An antibody Fv against a bacterial DUF1905 domain

The binder covers a patch of strands and adjoining loops on a bacterial DUF1905 domain-containing protein, a surface that mixes hydrophobic side chains with charges of both signs.

Target: MNNKTYEFIAEIKKVPDIDGAYIEFPYDIKQEFGKGRVKVSATFNGESYNGSLVNMGLKNEDGSICYIIGIRKDIRQKINKQVGEKIKVTIKERE

Starting design: VH: QVQLQQSGAELARPGASVKLSCKATGYDFINHKYQWVKQRPGQGMEWIGAIAPYFASIRYTQKFKGKATLTADKSSSTAFMQLRSLASEDSAVYYCARAMDPLSKKRYYYWGQGTTLTVSS VL: QAVVTQESALTTSPGETVTLTCRSSTGAVTDRNYINWVQEKPDHLFTGLIGGLSHKAPGVPARFSGSLIGDKAALTITGAQTEDEAIYFCALRYKGERVFGGGTKLTVL

In silico complex, binder last:
Amino acid sequence: MNNKTYEFIAEIKKVPDIDGAYIEFPYDIKQEFGKGRVKVSATFNGESYNGSLVNMGLKNEDGSICYIIGIRKDIRQKINKQVGEKIKVTIKERE
Amino acid sequence: QVQLQQSGAELARPGASVKLSCKATGYDFINHKYQWVKQRPGQGMEWIGAIAPYFASIRYTQKFKGKATLTADKSSSTAFMQLRSLASEDSAVYYCARAMDPLSKKRYYYWGQGTTLTVSS
Amino acid sequence: QAVVTQESALTTSPGETVTLTCRSSTGAVTDRNYINWVQEKPDHLFTGLIGGLSHKAPGVPARFSGSLIGDKAALTITGAQTEDEAIYFCALRYKGERVFGGGTKLTVL
């Protein structure tokens, strides 16, 4: 299990066709964790969320998989942020 | 290949409920969007709604709010649609279709084989 | 409320180019309507052909292409073949809901 904490700024993005939002994980999951789906403890502007980094079909400019984590509506409401705004994200692998 | 296996034909009485299933093969069931479509002879195709389990998101067209309930079970990789208060107009072939990954540029669907529902008194 | 309109029937011949259209009652069709083209063959055999504007599904023949023509979505079959005889549906998305057209019956003689 990786004990590293990742901290970055990210824009909240809209999932097309459904009532969902996500942020991009700006690191290579396989290089950082050695696997393609990672359970994580995240914070969004300090608000805690347990989720997973997942492949949803998004690609980086170089064609590599851009992994994402969803940000639920209740969390967006708690931090008073909406799609298009930038937030501070922390991510750490969890069991 | 992506494969969607729908449950077998259903025969029901007016006023009853039925639960139709759509079993997906492959990894990442939870990460996809599953839509449901109704087809009656001569009536064309009607979109009922969709479920995206990872985002806990469900959407129905207005006509099917209160009629249809969409659920998903990750342990069996199966999407479900329950239809309640069945009437003769609910007799149709029902399809599930898996959308391409929600953030992919490739936005086509894989279709199940359909489930025939007959509502008769 | 939104209505999606397709030609009810079209006839073509093997080797010819045929274009099916998909019109929205709310205005010009754009890529934000997430256009979807589906082929129905006998016994309810549904094949997704094109998703989004122009992305072909795996295994779909090169002769099929999707585009915008004027204010409509279009499915073009360049060099139609007899096995292309089918019903073709388009679907457009409006505010998170999808609406299907009535379908176009393509006959290839």
């Amino acid at each position: 299990m990786n004990n590293k904490t990742y901290e970055f700024i990210a824009e909240i993005k809209k999932v097309p066709d459904i009532d969902g939002a996500y942020i991009e994980f700006p690191y290579d999951i396989k290089q950082e964790f050695g696997k393609g789906r990672v359970k994580v403890s995240a914070t969004f502007n300090g608000e805690s969320y347990n989720g997973s980094l997942v492949n949803m079909g998004l690609k980086n400019e170089d064609g590599s998989i851009c992994y994402i984590i969803g940000i639920r509506k209740d969390i967006r409401q708690k931090i008073n942020k909406q799609v298009g705004e930038k937030i501070k994200v922390t991510i750490k692998e969890r069991e | 290949q992506v494969q969607l296996q729908q449950s077998g034909a259903e025969l029901a009485r007016p006023g009853a409920s039925v639960k139709l299933s759509c079993k997906a093969t492959g990894y990442d069931f939870i990460n996809h969007k599953y839509q449901w479509v109704k087809q009656r002879p001569g009536q064309g195709m009607e979109w009922i709604g969709a479920i995206a389990p990872y985002f806990a998101s469900i959407r129905y067209t207005q006509k099917f709010k209160g009629k249809a309930t969409l659920t998903a079970d990750k342990s069996s990789s199966t999407a479900f649609m329950q239809l309640r208060s069945l009437a003769s107009e609910d007799s149709a072939v029902y399809y599930c279709a898996r959308a391409m990954d929600p953030l992919s540029k490739k936005r086509y669907y894989y279709w199940g084989q359909g489930t025939t529902l007959t509502v008769s008194s | 409320q939104a209505v999606v309109t397709q030609e009810s029937a079209l006839t073509t011949s093997p080797g010819e180019t045929v274009t099916l259209t998909c019109r929205s009652s709310t205005g010009a069709v754009t890529d934000r309507n997430y256009i979807n083209w589906v082929q129905e063959k006998p016994d309810h055999l549904f094949t997704g052909l094109i998703g989004g504007l122009s992305h072909k599904a795996p295994g779909v023949p090169a002769r099929f292409s999707g585009s915008l023509i004027g204010d409509k979505a279009a499915l073009t079959i360049t060099g139609a073949q007899t096995e292309d005889e089918a019903i073709y549906f388009c679907a457009l998305r409006y505010k998170g809901e999808r609406v299907f057209g009535g379908g176009t019956k393509l006959t290839v003689l």

The structures and effects on binding described here are a model's predictions, plausible but never measured. Each chain is numbered sequentially, without an antibody numbering scheme. Binder residues are marked VH or VL, and all others belong to the target. Each trial mutates the parent, the best design so far.

What happens in trial 1, with VH p.Lys33Asn, VH p.Tyr54Arg and VL p.Gly96Asn? Prediction: a loss. In CDR-H1, VH Lys33 gives up its salt bridge to Asp17. In CDR-H2, VH Tyr54 lay against Val54, Met56 and Ile68 and hydrogen-bonded to the backbone of Ser52 and Gly70; arginine instead brings positive charge near Arg37. A new hydrogen bond from VL Asn96 in CDR-L3 to Lys14 apparently cannot compensate.

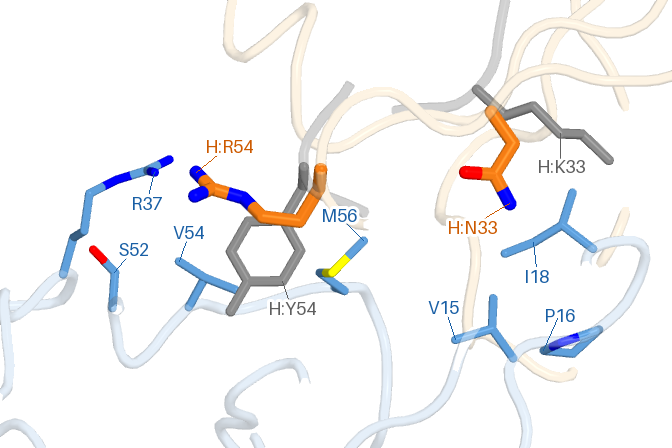
VH p.Tyr54Arg and p.Lys33Asn near Ile18, Arg37 and Met56, with old side chains gray, new ones orange and target residues blue. Throughout, dashed lines are the polar contacts of just the one model drawn; a bond that most other predictions lack is treated as absent in the text.

How does trial 2, VH p.Ser104Thr, fare? Prediction: it is a poorer binder. Serine and threonine both rest against Gly57 from this CDR-H3 position, so the contacts leave the cost of the extra methyl group unexplained.

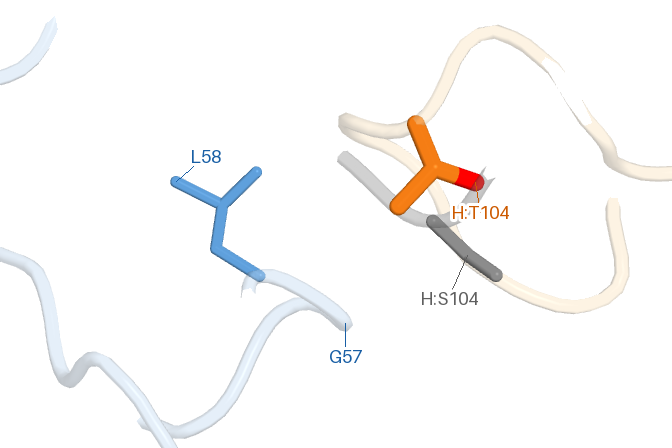
VH p.Ser104Thr beside Gly57 and Leu58.

What about its neighbor in trial 3, VH p.Leu103Pro? Prediction: a large loss, with no reliable placement of the binder. VH Leu103 nestles among Val15, Tyr22, Met56, Leu58 and Ile68, and its backbone hydrogen-bonds to that of Met56. Proline has less reach and no amide hydrogen, so it probably compromises both packing and backbone pairing.

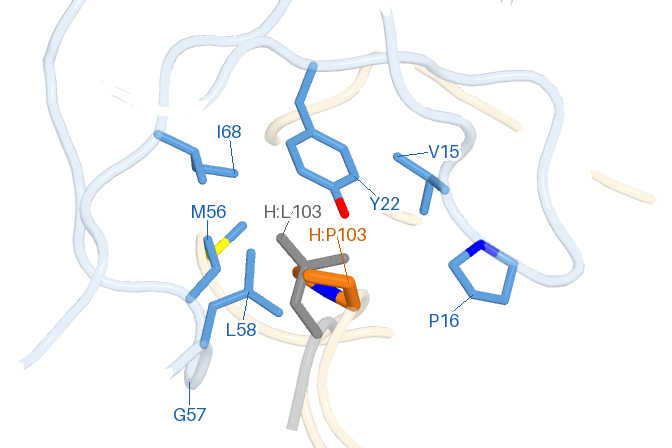
VH p.Leu103Pro with Val15, Tyr22, Met56, Leu58 and Ile68.

What comes of trial 4, combining VH p.Tyr54Phe, p.Arg59Lys and p.Leu103Lys with VL p.Gly96Ser? Prediction: a much poorer binder, whose position is uncertain. VH Arg59 and VL Gly96 only grazed the target. The likelier causes are a charge in the hydrophobic site of VH Leu103 and removal of the VH Tyr54 hydroxyl, though this trial cannot separate them.

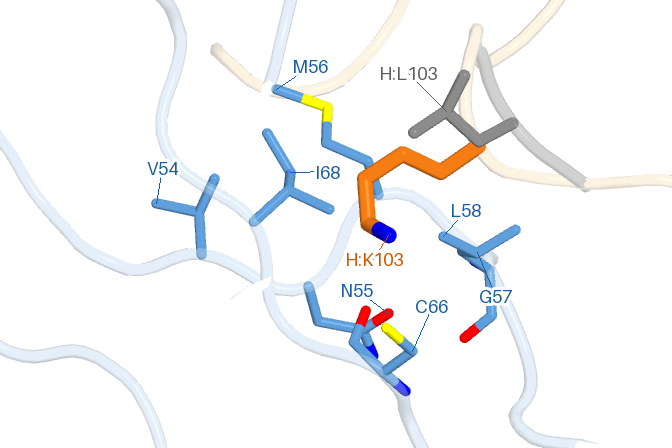
VH p.Leu103Lys, overlaid on the parent's pose, near Met56, Leu58 and Ile68.

And trial 5, with VH p.Arg59Leu and p.Leu103Lys plus VL p.Arg93Ala and p.Gly96Glu? Prediction: the loss is large, and the model finds no convincing arrangement. Lysine at VH 103 is again a suspect. Alanine also cannot make the salt bridge of VL Arg93 to Asp17, and glutamate at VL 96 might repel that same aspartate.

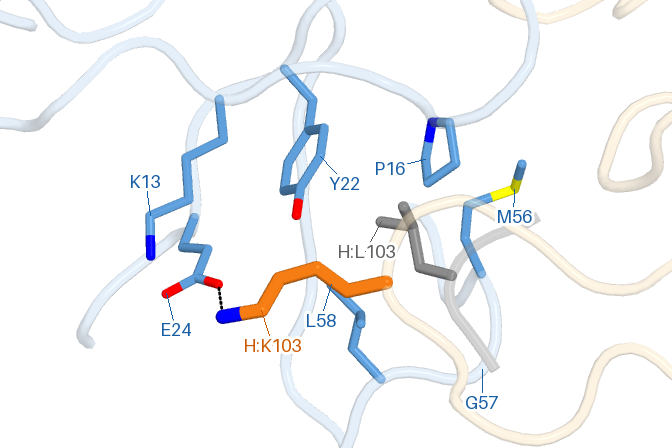
VH p.Leu103Lys with Pro16, Tyr22, Met56 and Leu58.

What does VH p.Asn31Asp do in trial 6? Prediction: a gain, making this the new parent. The CDR-H1 asparagine hydrogen-bonded to Arg37 and leaned on Met56. Aspartate, nearly identical in shape, keeps the Met56 contact and forms a salt bridge with Arg37. Since nothing else is mutated, the complementary charge is the likely reason.

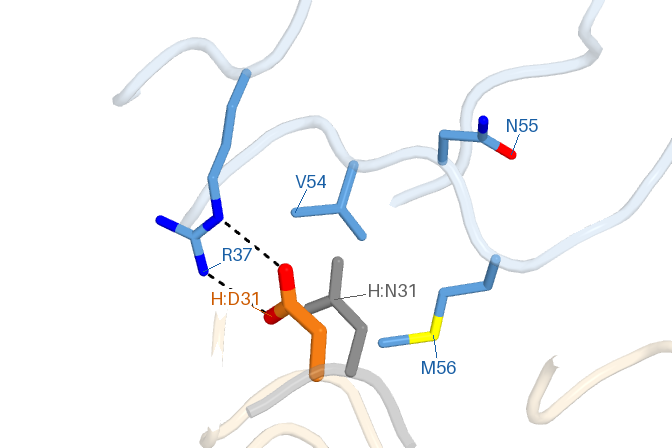
VH p.Asn31Asp beside Arg37 and Met56.

Where does trial 7, VH p.Phe55Glu, lead? Prediction: to a far poorer binder that cannot be placed with confidence. This CDR-H2 ring covered Val15, Ala21, Met56, Ile68 and Gly70. A carboxylate would shed water there without finding a countercharge, which probably explains why an acid suits VH 31 but not VH 55.

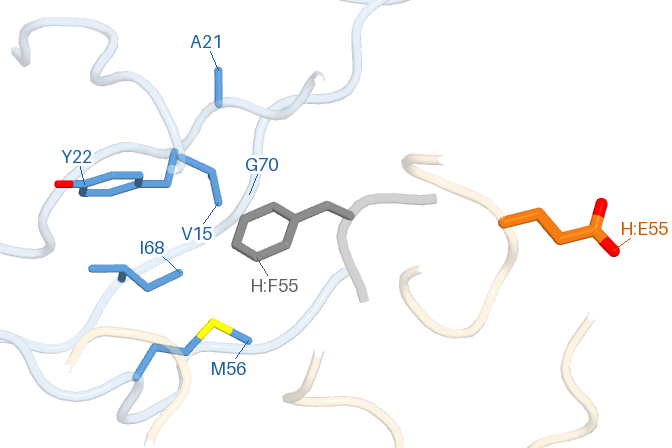
VH p.Phe55Glu, overlaid on the parent's pose, among Val15, Ala21, Met56, Ile68 and Gly70.

How do VH p.Asp31Gly, VH p.Ser57Asp and VL p.Lys95Asn perform in trial 8? Prediction: together they bring a loss. Glycine removes the salt bridge to Arg37. VH Asp57 still touches Ile18, but lacks the serine's hydrogen bond to the backbone of Asp19 and adds an acid beside an acidic loop. VL 95 has no lasting contact either way, so the VH mutations seem more responsible.

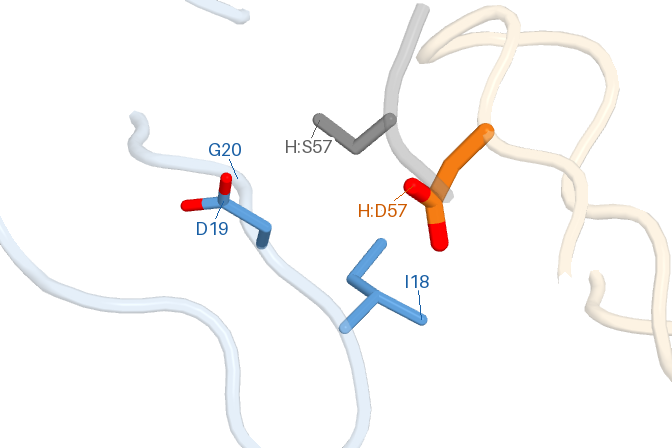
VH p.Ser57Asp next to Ile18, Asp19 and Gly20.

What follows in trial 9 from VH p.Ala56Gly, VH p.Asp101Ile and VL p.Gly96Tyr? Prediction: a better binder, and all three mutations carry forward. Where glycine scarcely reached Asp17, VL Tyr96 spreads across Lys14, Asp17, Ile18 and Asp19. In CDR-H3, VH Ile101 offers Met56 and Gly57 a nonpolar neighbor and also reaches Asn55. VH 56 loses only a faint touch on Arg72. Broader packing plausibly explains the gain, but no single mutation can claim it.

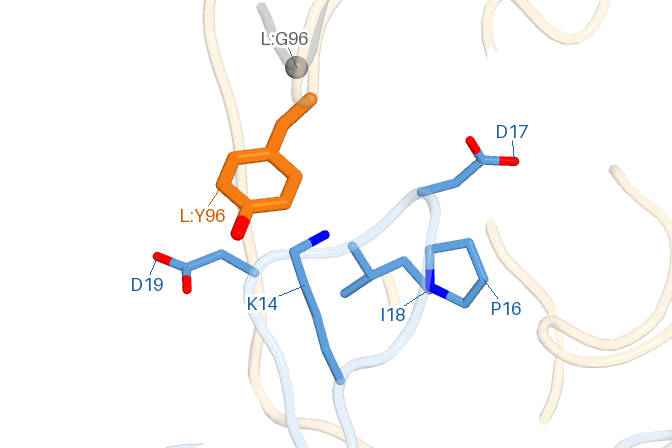
VL p.Gly96Tyr with Lys14, Asp17, Ile18 and Asp19.

What is the effect of trial 10, VH p.Ser104Leu with VL p.Tyr34Asn and p.Tyr96Asp? Prediction: a loss. VL Asp96 forms a salt bridge with Lys14 but no longer covers Ile18 or Asp19. In CDR-L1, VL 34 largely withdraws from Pro16 and Asp17. VH Leu104 touches Gly57 but lacks the backbone hydrogen bond to Met56 that serine makes in this parent. The new charge pair seems too little to repay these changes.

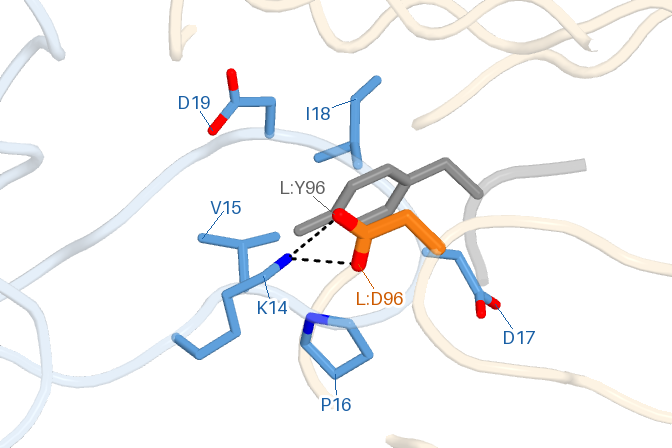
VL p.Tyr96Asp beside the stretch from Lys14 to Asp19.

How does trial 11 turn out, with VH p.Asp28Asn, p.Ile101Leu and p.Leu103Pro? Prediction: a much poorer binder. VH Pro103 retains only Met56 and Leu58 from the leucine's partners, and the backbone hydrogen bond disappears. VH 28, in CDR-H1, loses a salt bridge to Arg37, while VH Leu101 touches only Met56. Given trial 3, the proline could account for much of the loss.

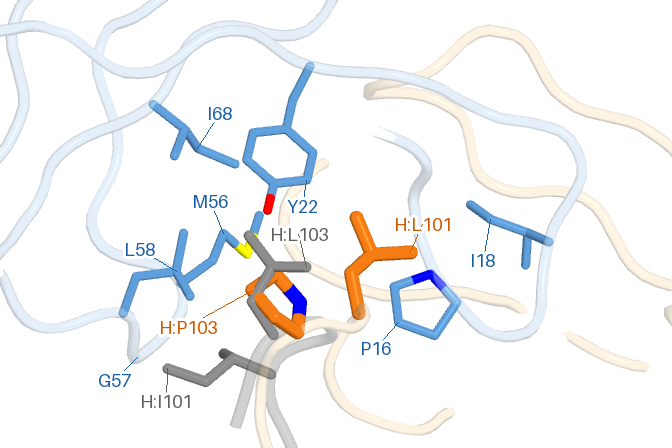
VH p.Leu103Pro and p.Ile101Leu near Tyr22, Met56, Leu58 and Ile68.

What do VH p.Asp28Tyr, p.Pro53Leu and p.Pro102Gln with VL p.Arg93Asn give in trial 12? Prediction: a gain, so this becomes the parent. VH Tyr28 trades a salt bridge for packing against Arg37, and the backbone of VH Leu53 gains a hydrogen bond to Arg72. VH Gln102 sits loosely where proline contacted Ile18 and Met56. VL Asn93 gives up the salt bridge to Asp17 and a hydrogen bond to the Pro16 backbone, but removes a positive charge near Lys14. With so many trades, the source of the gain is unclear.

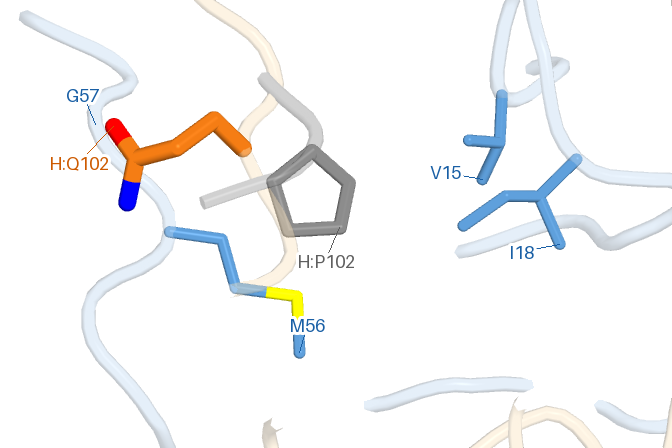
VH p.Pro102Gln with Val15, Ile18, Met56 and Gly57.

What does trial 13, VH p.Gly56Asn, yield? Prediction: essentially no change, and the parent stays. Asparagine rests against Arg72, which glycine hardly reached, but this extra contact appears to be worth little.

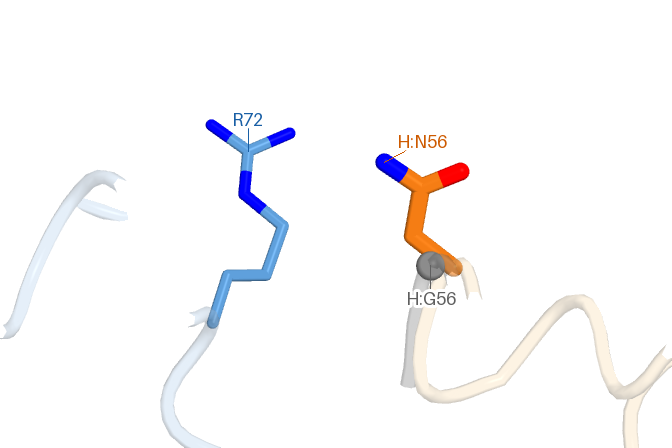
VH p.Gly56Asn beside Arg72.

What of trial 14, VH p.Ile30Glu, p.Tyr54Val and p.Gly56Tyr with VL p.Tyr96Ser? Prediction: the combination is a large loss. VH Glu30 gains a salt bridge to Arg37, and VH Tyr56 lies against Arg72. However, VH Val54 keeps only Met56, losing the tyrosine's other packing and its hydrogen bonds. VL Ser96 bonds to the backbone of Ile18 and Asp19 but lets go of Lys14 and Asp17. Shrinking these tyrosines probably outweighs the additions.

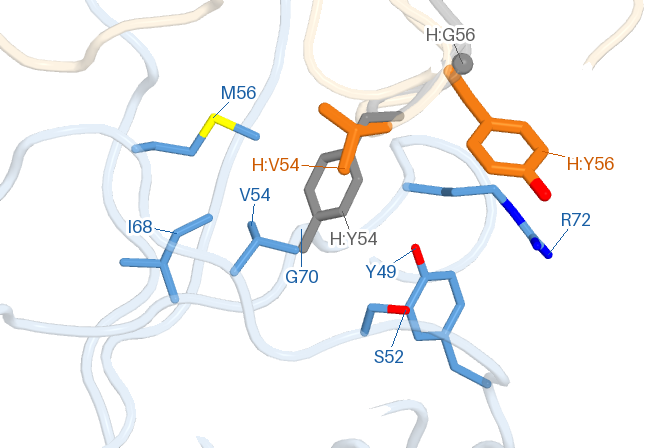
VH p.Tyr54Val and p.Gly56Tyr near Ser52, Met56, Gly70 and Arg72.

How does VH p.Arg59Tyr compare in trial 15? Prediction: binding is about level, and the parent is kept. Neither side chain makes a persistent contact from this CDR-H2 position, which fits the indifference.

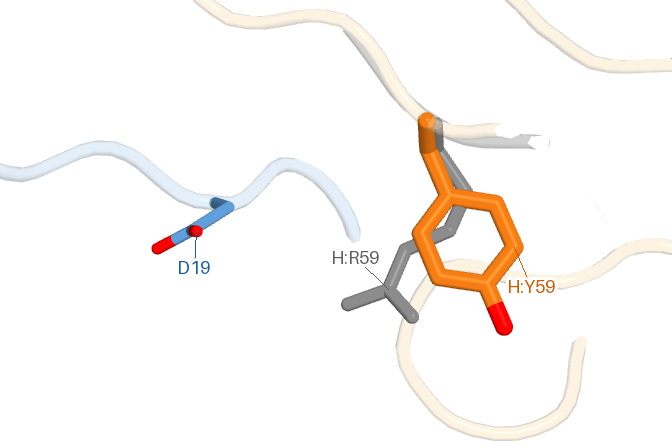
VH p.Arg59Tyr with Asp19.

What results in trial 16 from VH p.Ala52Ile, p.Tyr54Leu, p.Phe55Trp and p.Gln102Ser? Prediction: a far poorer binder. VH Leu54 merely brushes the target, without the tyrosine's hydrogen bonds. VH Trp55 keeps most of the phenylalanine's contacts and bonds to the backbone of Ala21, but loses Met56. VH 52 still touches Ile18, and VH 102 remains loose. Losing VH Tyr54 is a plausible cause, although the larger neighbors may contribute.

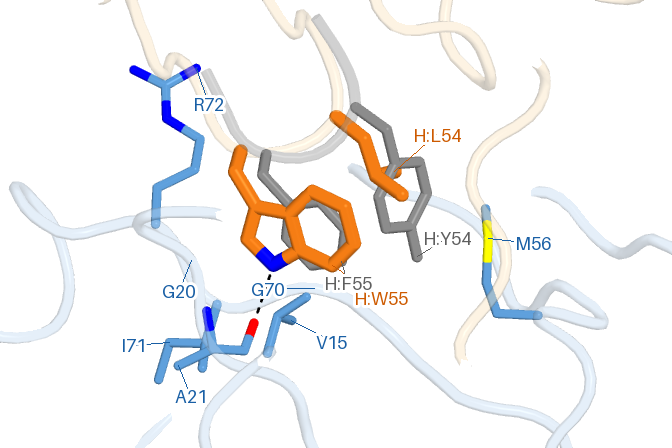
VH p.Phe55Trp and p.Tyr54Leu with Val15, Ala21, Met56, Gly70 and Arg72.

The best design is that of trial 12, a far better predicted binder than the start, with a confidently modelled interface. It carries VH p.Asp28Tyr, p.Asn31Asp, p.Pro53Leu, p.Ala56Gly, p.Asp101Ile and p.Pro102Gln, with VL p.Arg93Asn and p.Gly96Tyr.

Final design: VH: QVQLQQSGAELARPGASVKLSCKATGYYFIDHKYQWVKQRPGQGMEWIGAIALYFGSIRYTQKFKGKATLTADKSSSTAFMQLRSLASEDSAVYYCARAMIQLSKKRYYYWGQGTTLTVSS VL: QAVVTQESALTTSPGETVTLTCRSSTGAVTDRNYINWVQEKPDHLFTGLIGGLSHKAPGVPARFSGSLIGDKAALTITGAQTEDEAIYFCALNYKYERVFGGGTKLTVL

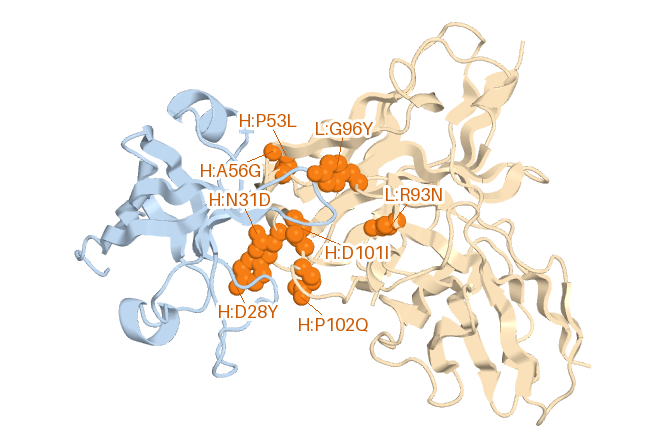
The final complex, with the target pale blue, the binder pale orange and side chains that differ from the start as orange spheres.

So what does this target want? The predictions favor hydrophobic side chains on the patch around Val15, Met56 and Ile68: leucine at VH 103, with its backbone paired to Met56, and phenylalanine at VH 55. They also favor tyrosine at VH 54, which combines packing with hydrogen bonds to Ser52 and Gly70. Every variant replacing it is a predicted loss, though always alongside other mutations.

Around that core, the predictions favor aspartate at VH 31 facing Arg37. The groups of mutations that bring predicted gains also supply tyrosine at VL 96 over the stretch from Lys14 to Asp19, isoleucine at VH 101 against Ile18 and Met56, and tyrosine at VH 28 against Arg37. VH Lys33, VH Arg107 and VL Tyr34 attend to Asp17, while VH 56 and 59 tolerate the single mutations tried. The predictions argue against charge in the hydrophobic patch, proline at VH 103, enlarging VH Ser104, and giving up a well-seated aromatic ring for a new polar contact.